# Designing a minibinder against a bacterial isomerase-domain protein

How does a small helical protein grip a surface that mixes both signs of charge with exposed hydrocarbon? Covering nonpolar groups releases water favorably, but covering charged groups takes away hydration that the binder must somehow repay. Our target, a bacterial mycothiol-dependent maleylpyruvate isomerase metal-binding domain-containing protein, poses this problem.

Target sequence: MGKQELIAEAEETFQQLWQAVSALPEEAATRPWLGEWSVKDVLAHIAGWHREMAGVLERMARGERPVPEGVDYNDTDGWNARFAQAHKGTPWPQMLAELRASKEAFLAAARQVPDDRFEEGRAAHRIMQGTGTRHYREHLEQIAEWRQREGL

Starting binder, 90 residues: MEELFEKFDRLVDEAFAGKLDSEDLEDWFESIKAALKNFFKDDEEGMRELIELVESEEFESLDDFEDKVFKRFRNDPKVGSYLMNAALDN

Predicted complex (target, then binder):
Amino acid sequence: MGKQELIAEAEETFQQLWQAVSALPEEAATRPWLGEWSVKDVLAHIAGWHREMAGVLERMARGERPVPEGVDYNDTDGWNARFAQAHKGTPWPQMLAELRASKEAFLAAARQVPDDRFEEGRAAHRIMQGTGTRHYREHLEQIAEWRQREGL
Amino acid sequence: MEELFEKFDRLVDEAFAGKLDSEDLEDWFESIKAALKNFFKDDEEGMRELIELVESEEFESLDDFEDKVFKRFRNDPKVGSYLMNAALDN
């Protein structure tokens, strides 16, 4: 699967996630159900990774060091907590807007990266799966099960 | 736990024997193994469940392997995040 196909798959999967969350009322979207996380916390997490990985992709496209000096993206619990905390005060409509804006920034950054960096095993391929398609699909499945349980 | 890690390594190495035909794919494979062992390092029951997955399934690619891990552990919101950030230098 090449660059254009990876980007298209991420866009399609994002639209499925969007359909699952965009009509939720704020009281449902802010209700904790996934441990301490609500749907809003999940979206904050997705949007945060969109922005961080857009930076990685942009630096990669410029031939710069993709991961900034002193940054450890393997500290996933730390990063996820940071993203959720950053949006604790964000109203639900603004969280939805940020989810979409961050997705556009992420895909725009991906389009700047040379096609050969999307070959299987290369970082851009893994980012498109890990931050995009697989990330959306995982949470879409969790949210769909929750909505069914709650009659939403 | 060392015995479970060694069993996991043997099983998943055998599952992908001859299927990883580039250094990039081998590096990615090693990153996935390390991430999963780190995720389950204090969870013997989870590690046994992961071993059972590897014993019971066939994997067409590293993408397919990660997808099947995500499905098996979909009730844990962090497993996907542990796999997302493997080596970003290539």
């Amino acid at each position: 699967m090449g660059k254009q196909e990876l980007i298209a798959e991420a866009e399609e999967t994002f639209q499925q996630l969007w359909q699952a969350v965009s009509a939720l009322p704020e009281e449902a979207a802010t209700r904790p159900w996934l441990g301490e996380w609500s749907v809003k916390d999940v979206l904050a997490h997705i949007a945060g990774w969109h922005r961080e990985m857009a930076g990685v992709l942009e630096r990669m496209a410029r031939g710069e060091r993709p991961v900034p000096e002193g940054v450890d993206y393997n500290d996933t619990d730390g990063w996820n907590a940071r993203f959720a905390q950053a949006h604790k005060g964000t109203p639900w409509p603004q969280m939805l807007a940020e989810l979409r804006a961050s997705k556009e920034a992420f895909l725009a950054a991906a389009r700047q990266v040379p096609d050969d960096r999307f070959e299987e095993g290369r970082a851009a391929h893994r980012i498109m799966q890990g931050t995009g398609t697989r990330h959306y699909r995982e949470h879409l499945e969790q949210i769909a099960e929750w909505r069914q349980r709650e009659g939403l | 736990m060392e015995e479970l890690f060694e069993k996991f390594d043997r099983l998943v190495d055998e599952a992908f024997a001859g299927k990883l035909d580039s250094e990039d794919l081998e590096d990615w494979f090693e990153s996935i193994k390390a991430a999963l062992k780190n995720f389950f390092k204090d969870d013997e029951e989870g590690m046994r469940e992961l071993i059972e997955l590897v014993e019971s399934e066939e994997f067409e690619s590293l993408d397919d392997f990660e997808d099947k891990v995500f499905k098996r552990f979909r009730n844990d919101p962090k497993v996907g995040s542990y796999l997302m950030n493997a080596a970003l230098d290539n």

All structures and binding outcomes here are computed predictions, and none has been measured experimentally.

The target offers a nonpolar patch (Trp49, Met53, Tyr73, Ile127), several arginines (Arg122, Arg126, Arg134, Arg137) and an acidic helical face (Glu138, Glu141, Glu145). The binder meets it with helices 2, 4 and 5 and nearby loops. Each trial makes substitutions in the incumbent, the best binder so far, and is judged against it.

## Trial 1: D24F, K71E, N90F

With D24F, K71E and N90F, predicted affinity rises. In binder helix 2, Asp24 forms a salt bridge with target Arg122. Phe24 gives this up, still lies against target Gly121 and Arg122, and adds a backbone hydrogen bond to Arg126. An aromatic ring can suit such a surface, since glycine leaves its backbone exposed and arginine has a flat end group.

The other substitutions look less helpful. Binder Lys71, in helix 4, has no lasting contact, whereas Glu71 sits near the like charge of target Glu141. At the binder's tail, Phe90 loses the hydrogen bonds that Asn90 makes to target Gly121, Arg122, Ala123 and Arg126. Credit cannot be apportioned, and all three are carried forward.

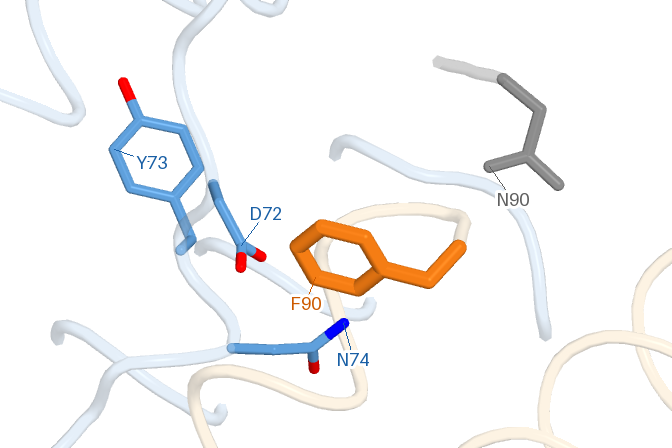
N90F near target Asp72, Tyr73 and Asn74 (blue), with the old side chain in gray, the new in orange, and the old binder superimposed on the new pose. Only one of the repeated predictions is pictured each time, with dashes for its possible hydrogen bonds; the discussion ignores those that don't recur across predictions.

## Trial 2: F24A, D67Q, A87G

Combining F24A, D67Q and A87G makes the modelled interface deteriorate sharply. The variant has no reliable placement, so we reason from the incumbent. Its Phe24 covers target Gly121 and Arg122, its Asp67 pairs with Arg134, and its Ala87 touches Arg126. Losing a ring and a charge may weaken these contacts, while glycine may loosen helix 5. None is kept.

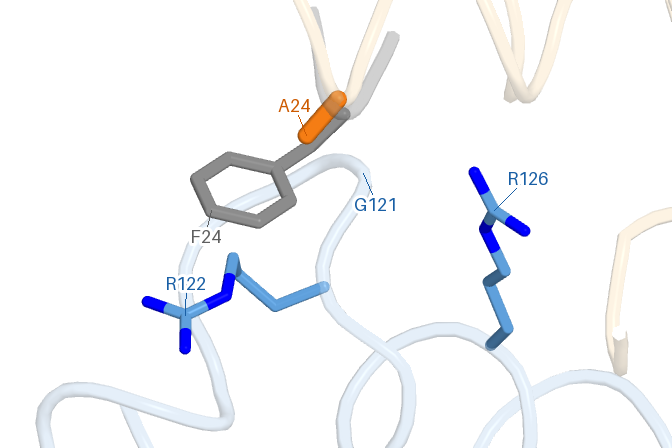
F24A with target Gly121, Arg122 and Arg126.

## Trial 3: N75Y

N75Y alone is expected to reduce affinity greatly, and is rejected. Asn75, in a binder loop, only grazes target Leu34, Gln142 and Glu145, yet with tyrosine no dependable complex emerges. Such light contacts do not explain the loss. Perhaps the ring lacks room, or the loop needs a conformation that asparagine adopts more readily.

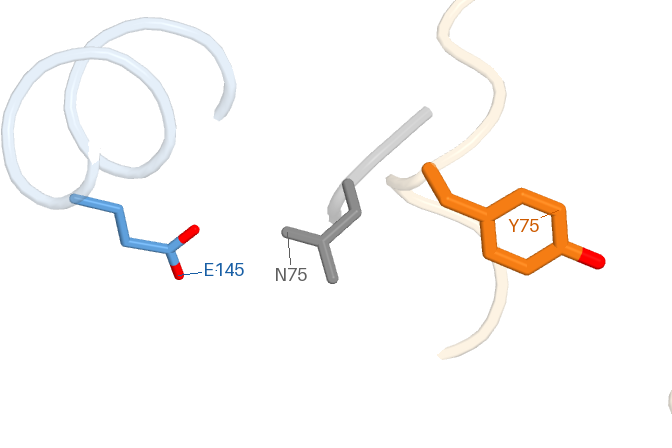
N75Y with target Glu145.

## Trial 4: D63S, F70V, L88I

Predicted affinity falls steeply with D63S, F70V and L88I, so the incumbent stands. In binder helix 4, Asp63 bonds to target His125 and Arg134, and Phe70 rests on target Arg137, Glu138 and Glu141. Binder Leu88, in helix 5, meets target Met53, Tyr73 and Ile127. The variant's position is uncertain. Serine removes a charge, and valine and isoleucine branch close to the backbone, which alters packing and tends to suit helices less well. Any of these could contribute.

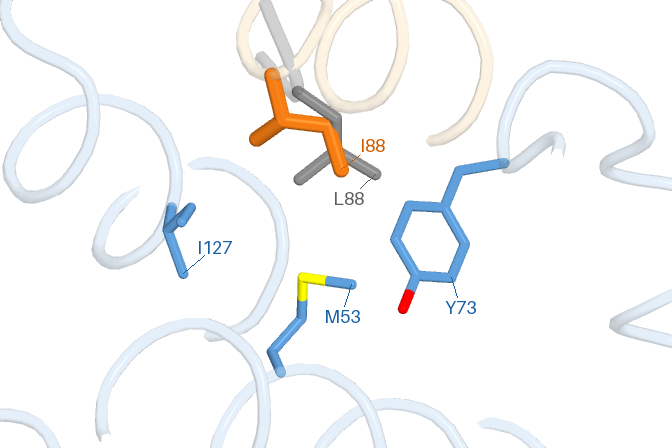
L88I with target Met53, Tyr73 and Ile127.

## Trial 5: W28F, F90Y

Under W28F and F90Y, the modelled interface deteriorates severely, and both are discarded. Binder Trp28, in helix 2, spans target Gly121, His125 and Arg126, whereas binder Phe90 has no persistent partner. The variant finds no convincing binding position. Shrinking the broad indole is the likelier cause, although the pair is not tested separately.

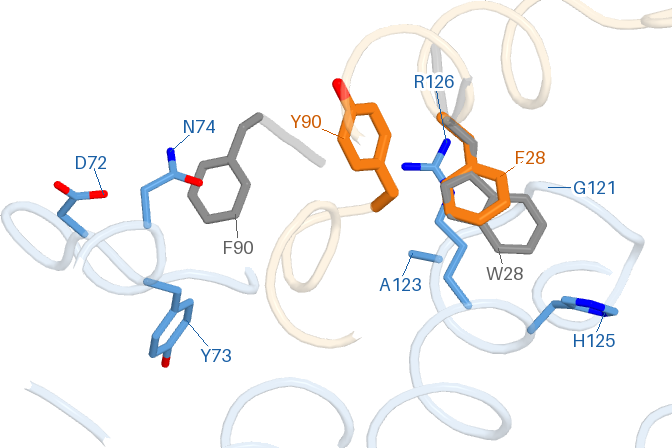
F90Y and W28F, with the variant superimposed on the earlier pose, alongside target Asp72 to Asn74, Gly121, Ala123, His125 and Arg126.

## Trial 6: E66L

E66L is expected to enhance affinity and enters the incumbent. Binder Glu66, in helix 4, both leans on target Arg134 and forms a salt bridge with it. Leucine retains only the packing. Elsewhere, binder Met84 and Leu88 gain contact with target His135 and Trp49, respectively.

Why might a salt bridge be dispensable? Binder Asp63 and Asp67 already offer this arginine countercharges, so covering its hydrocarbon stem may be worth more than dehydrating another carboxylate.

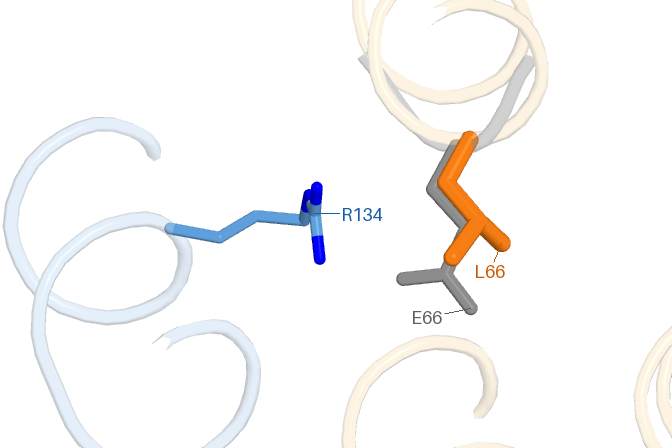
E66L with target Arg134.

## Trial 7: L25F

After L25F, predicted affinity falls sharply. Binder Leu25, in helix 2, touches target Glu120. Phenylalanine also reaches target Gly121, but binder Trp28 loses its contact with target His125. The larger ring may disturb its neighbor one helical turn away, so an added contact need not be a net gain. Leucine stays.

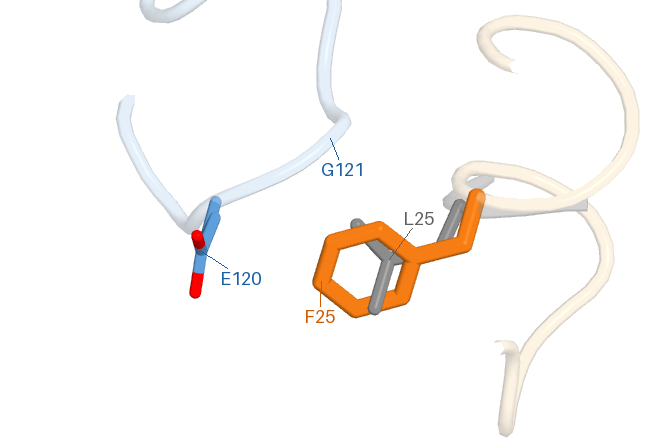
L25F with target Glu120 and Gly121.

## Trial 8: Y82S

Y82S leaves predicted affinity essentially unchanged and is not adopted. Binder Tyr82, in helix 5, rests on target Thr76, while serine merely brushes Thr76 and Asp77. Binder Asn85 also loses hydrogen bonds to target Thr76 and the Tyr73 backbone. In this background, the ring and those bonds appear to contribute little overall.

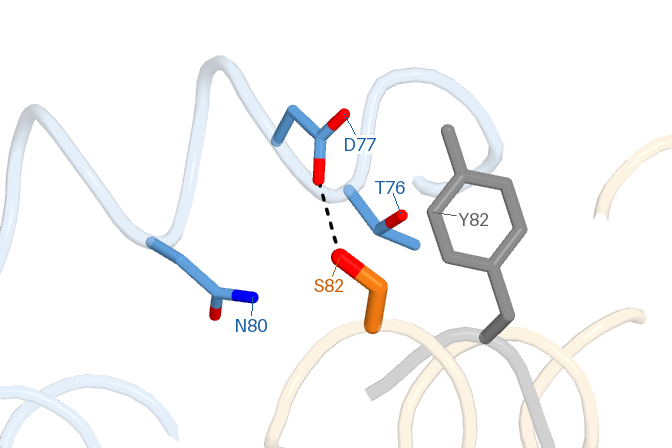
Y82S with target Thr76, Asp77 and Asn80.

## Trial 9: F24L, R74H

The pair F24L and R74H is expected to reduce affinity and is set aside. Binder Leu24 still covers target Gly121 and Arg122 but lacks the backbone hydrogen bond to Arg126. In the loop after helix 4, binder Arg74 forms a salt bridge with target Glu141. Histidine, shorter and mostly neutral, instead packs against that glutamate and hydrogen bonds to target Glu145. Either loss could matter.

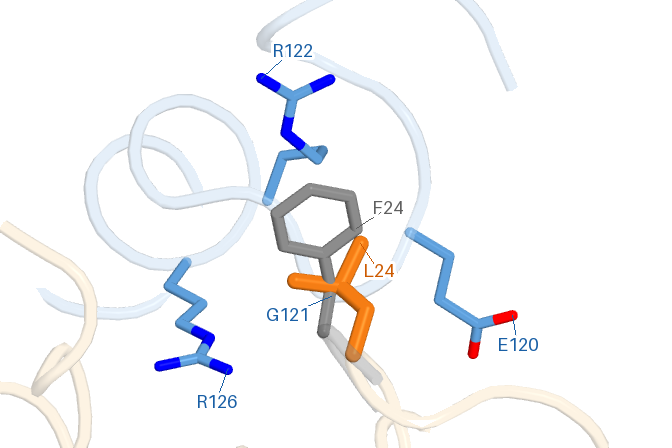
F24L with target Glu120, Gly121, Arg122 and Arg126.

## Trial 10: F24E, G80N

With F24E and G80N, the modelled interface deteriorates badly, and neither is retained. The binder adopts a different pose. Its Glu24 keeps none of the phenylalanine's contacts, and its Asn80, replacing a helix 5 glycine that skims target Glu138, finds no stable partner. Negative charge alone is an incomplete explanation, since the starting binder accommodates Asp24. Loss of the ring or crowding at position 80 may be involved.

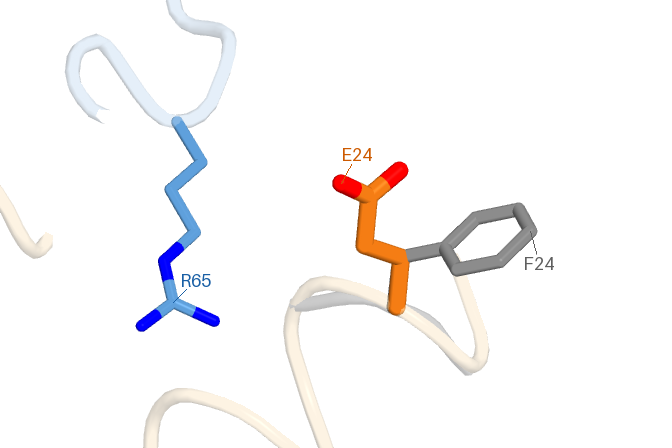
F24E with target Arg65, the old binder superimposed on the new pose.

## Trial 11: F70K, K78R, Y82F

F70K, K78R and Y82F together bring a large fall in predicted affinity. The binder shifts, although its Lys70 still touches target Glu138 as phenylalanine does. In helix 5, binder Arg78 loses the lysine's salt bridge to target Asp77, and binder Phe82 leaves target Thr76. Since serine is tolerated at position 82, suspicion leans toward the other substitutions. The incumbent is unchanged.

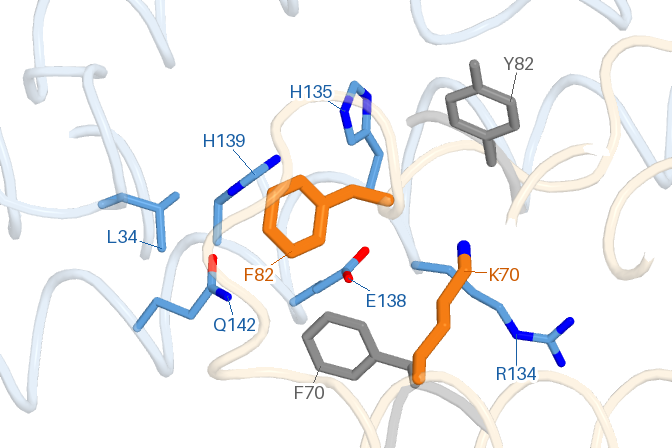
Y82F and F70K with target Leu34, Arg134, His135, Glu138, His139 and Gln142, the old binder superimposed on the new pose.

## Trial 12: G80S, D89F

When G80S and D89F are introduced, the modelled interface improves. Where glycine hardly reaches the target, binder Ser80 hydrogen bonds to target Glu138 and fits against Glu138 and His139. A small hydroxyl can serve a carboxylate while taking little space. In the binder's tail, Phe89 keeps the aspartate's backbone hydrogen bond to target Arg126 and adds packing against target Asn74. Either may help, and both are carried forward.

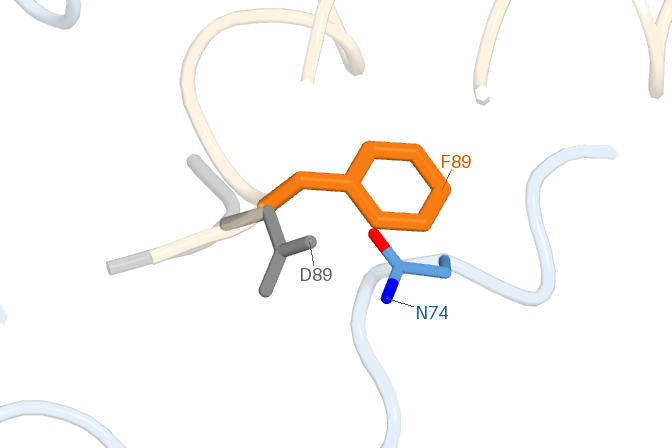
D89F with target Asn74.

## Trial 13: F29L, D42N, L66M

With F29L, D42N and L66M, predicted affinity rises, giving a new incumbent. Binder positions 29, in helix 2, and 42, in a loop, make no sustained target contact before or after. Binder Met66 lies along target Arg134 as leucine does, with a more flexible nonpolar chain.

Elsewhere, binder Phe24 reaches target Glu119, binder Pro77 meets target Trp37, and binder Asn38 hydrogen bonds to the backbone of target Asn74, while binder Asp63 loses its bond to target His125. This suggests a subtle resettling, which we cannot assign to one substitution.

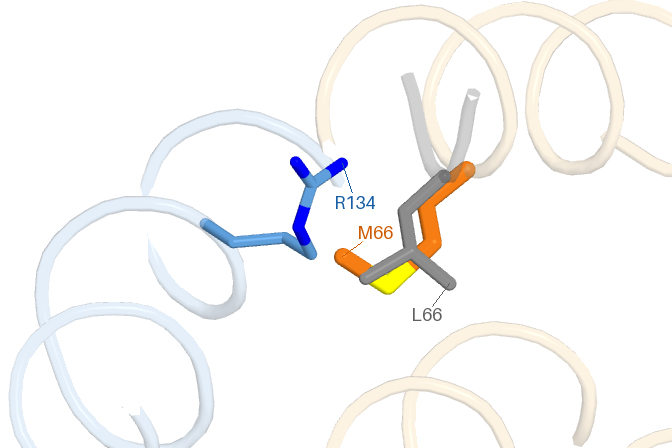
L66M with target Arg134.

## Trial 14: D67S, F70R, R74N

The set D67S, F70R and R74N is expected to reduce affinity drastically and is dropped. Binder Asp67 pairs with target Arg134 and Arg137, binder Arg74 pairs with target Glu141 and Glu145, and between them binder Phe70 covers target Glu138, Glu141 and Gln142. The variant cannot be placed with confidence, plausibly because the ring and its flanking salt bridges disappear together.

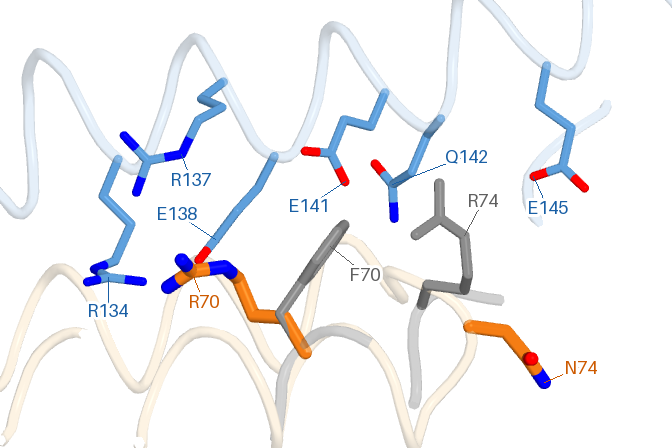
F70R and R74N, with the variant superimposed on the earlier pose, alongside target Arg134, Arg137, Glu138, Glu141, Gln142 and Glu145.

## Trial 15: F70I

F70I makes predicted affinity fall far, so phenylalanine remains. Binder Ile70 contacts target Arg134 and Glu138 but no longer Glu141 or Gln142. The pose shifts, and binder Asp67 loses its salt bridge to target Arg137. This isolated substitution suggests that hydrophobicity is insufficient and that the ring's flat reach matters, consistent with the losses in combinations containing valine, lysine or arginine here.

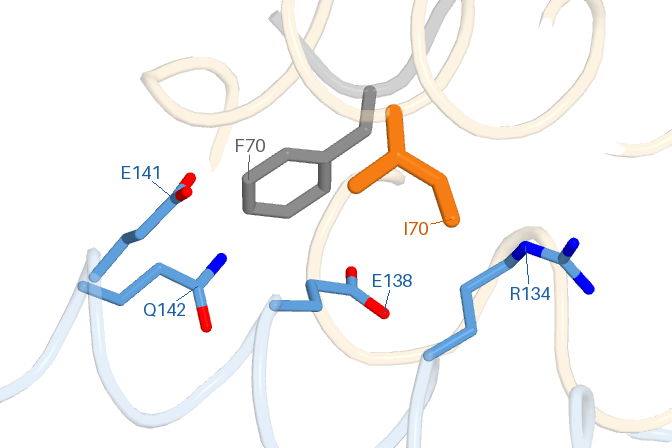
F70I with target Arg134, Glu138, Glu141 and Gln142.

## The resulting design and the target's preferences

The best design comes from trial 13, and its predicted affinity is far above that of the start. It carries D24F, F29L, D42N, E66M, K71E, G80S, D89F and N90F, and its interface is modelled with confidence.

Final sequence: MEELFEKFDRLVDEAFAGKLDSEFLEDWLESIKAALKNFFKNDEEGMRELIELVESEEFESLDDFMDKVFERFRNDPKVSSYLMNAALFF

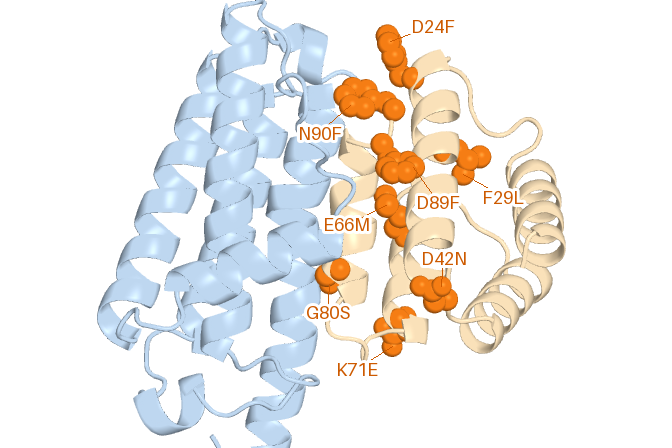
The whole final complex, with the target pale blue, the binder pale orange, and side chains that differ from the start as orange spheres.

The predictions favor broad aromatic side chains on the polar parts of this site. The clearest case is binder Phe70 on the target's acidic helix. Binder Phe24 and Trp28, around target Gly121 and Arg126, point the same way, though only through combined substitutions. Beside target Arg134, a nonpolar leucine or methionine is favored at binder position 66.

Complementary charges surround this packing: binder Asp63 and Asp67 face target arginines, while binder Arg74 and Lys78 face target carboxylates. Binder Met84 and Leu88 cover the nonpolar patch, binder Ser80 supplies a small hydrogen bond donor, and binder Phe89 adds packing at the tail. Their individual contributions remain untested.

The predictions argue against isoleucine at binder position 70, phenylalanine at 25 and tyrosine at 75, and against stripping several interface side chains at once. They favor matching each side chain's shape to the surface as carefully as its charge.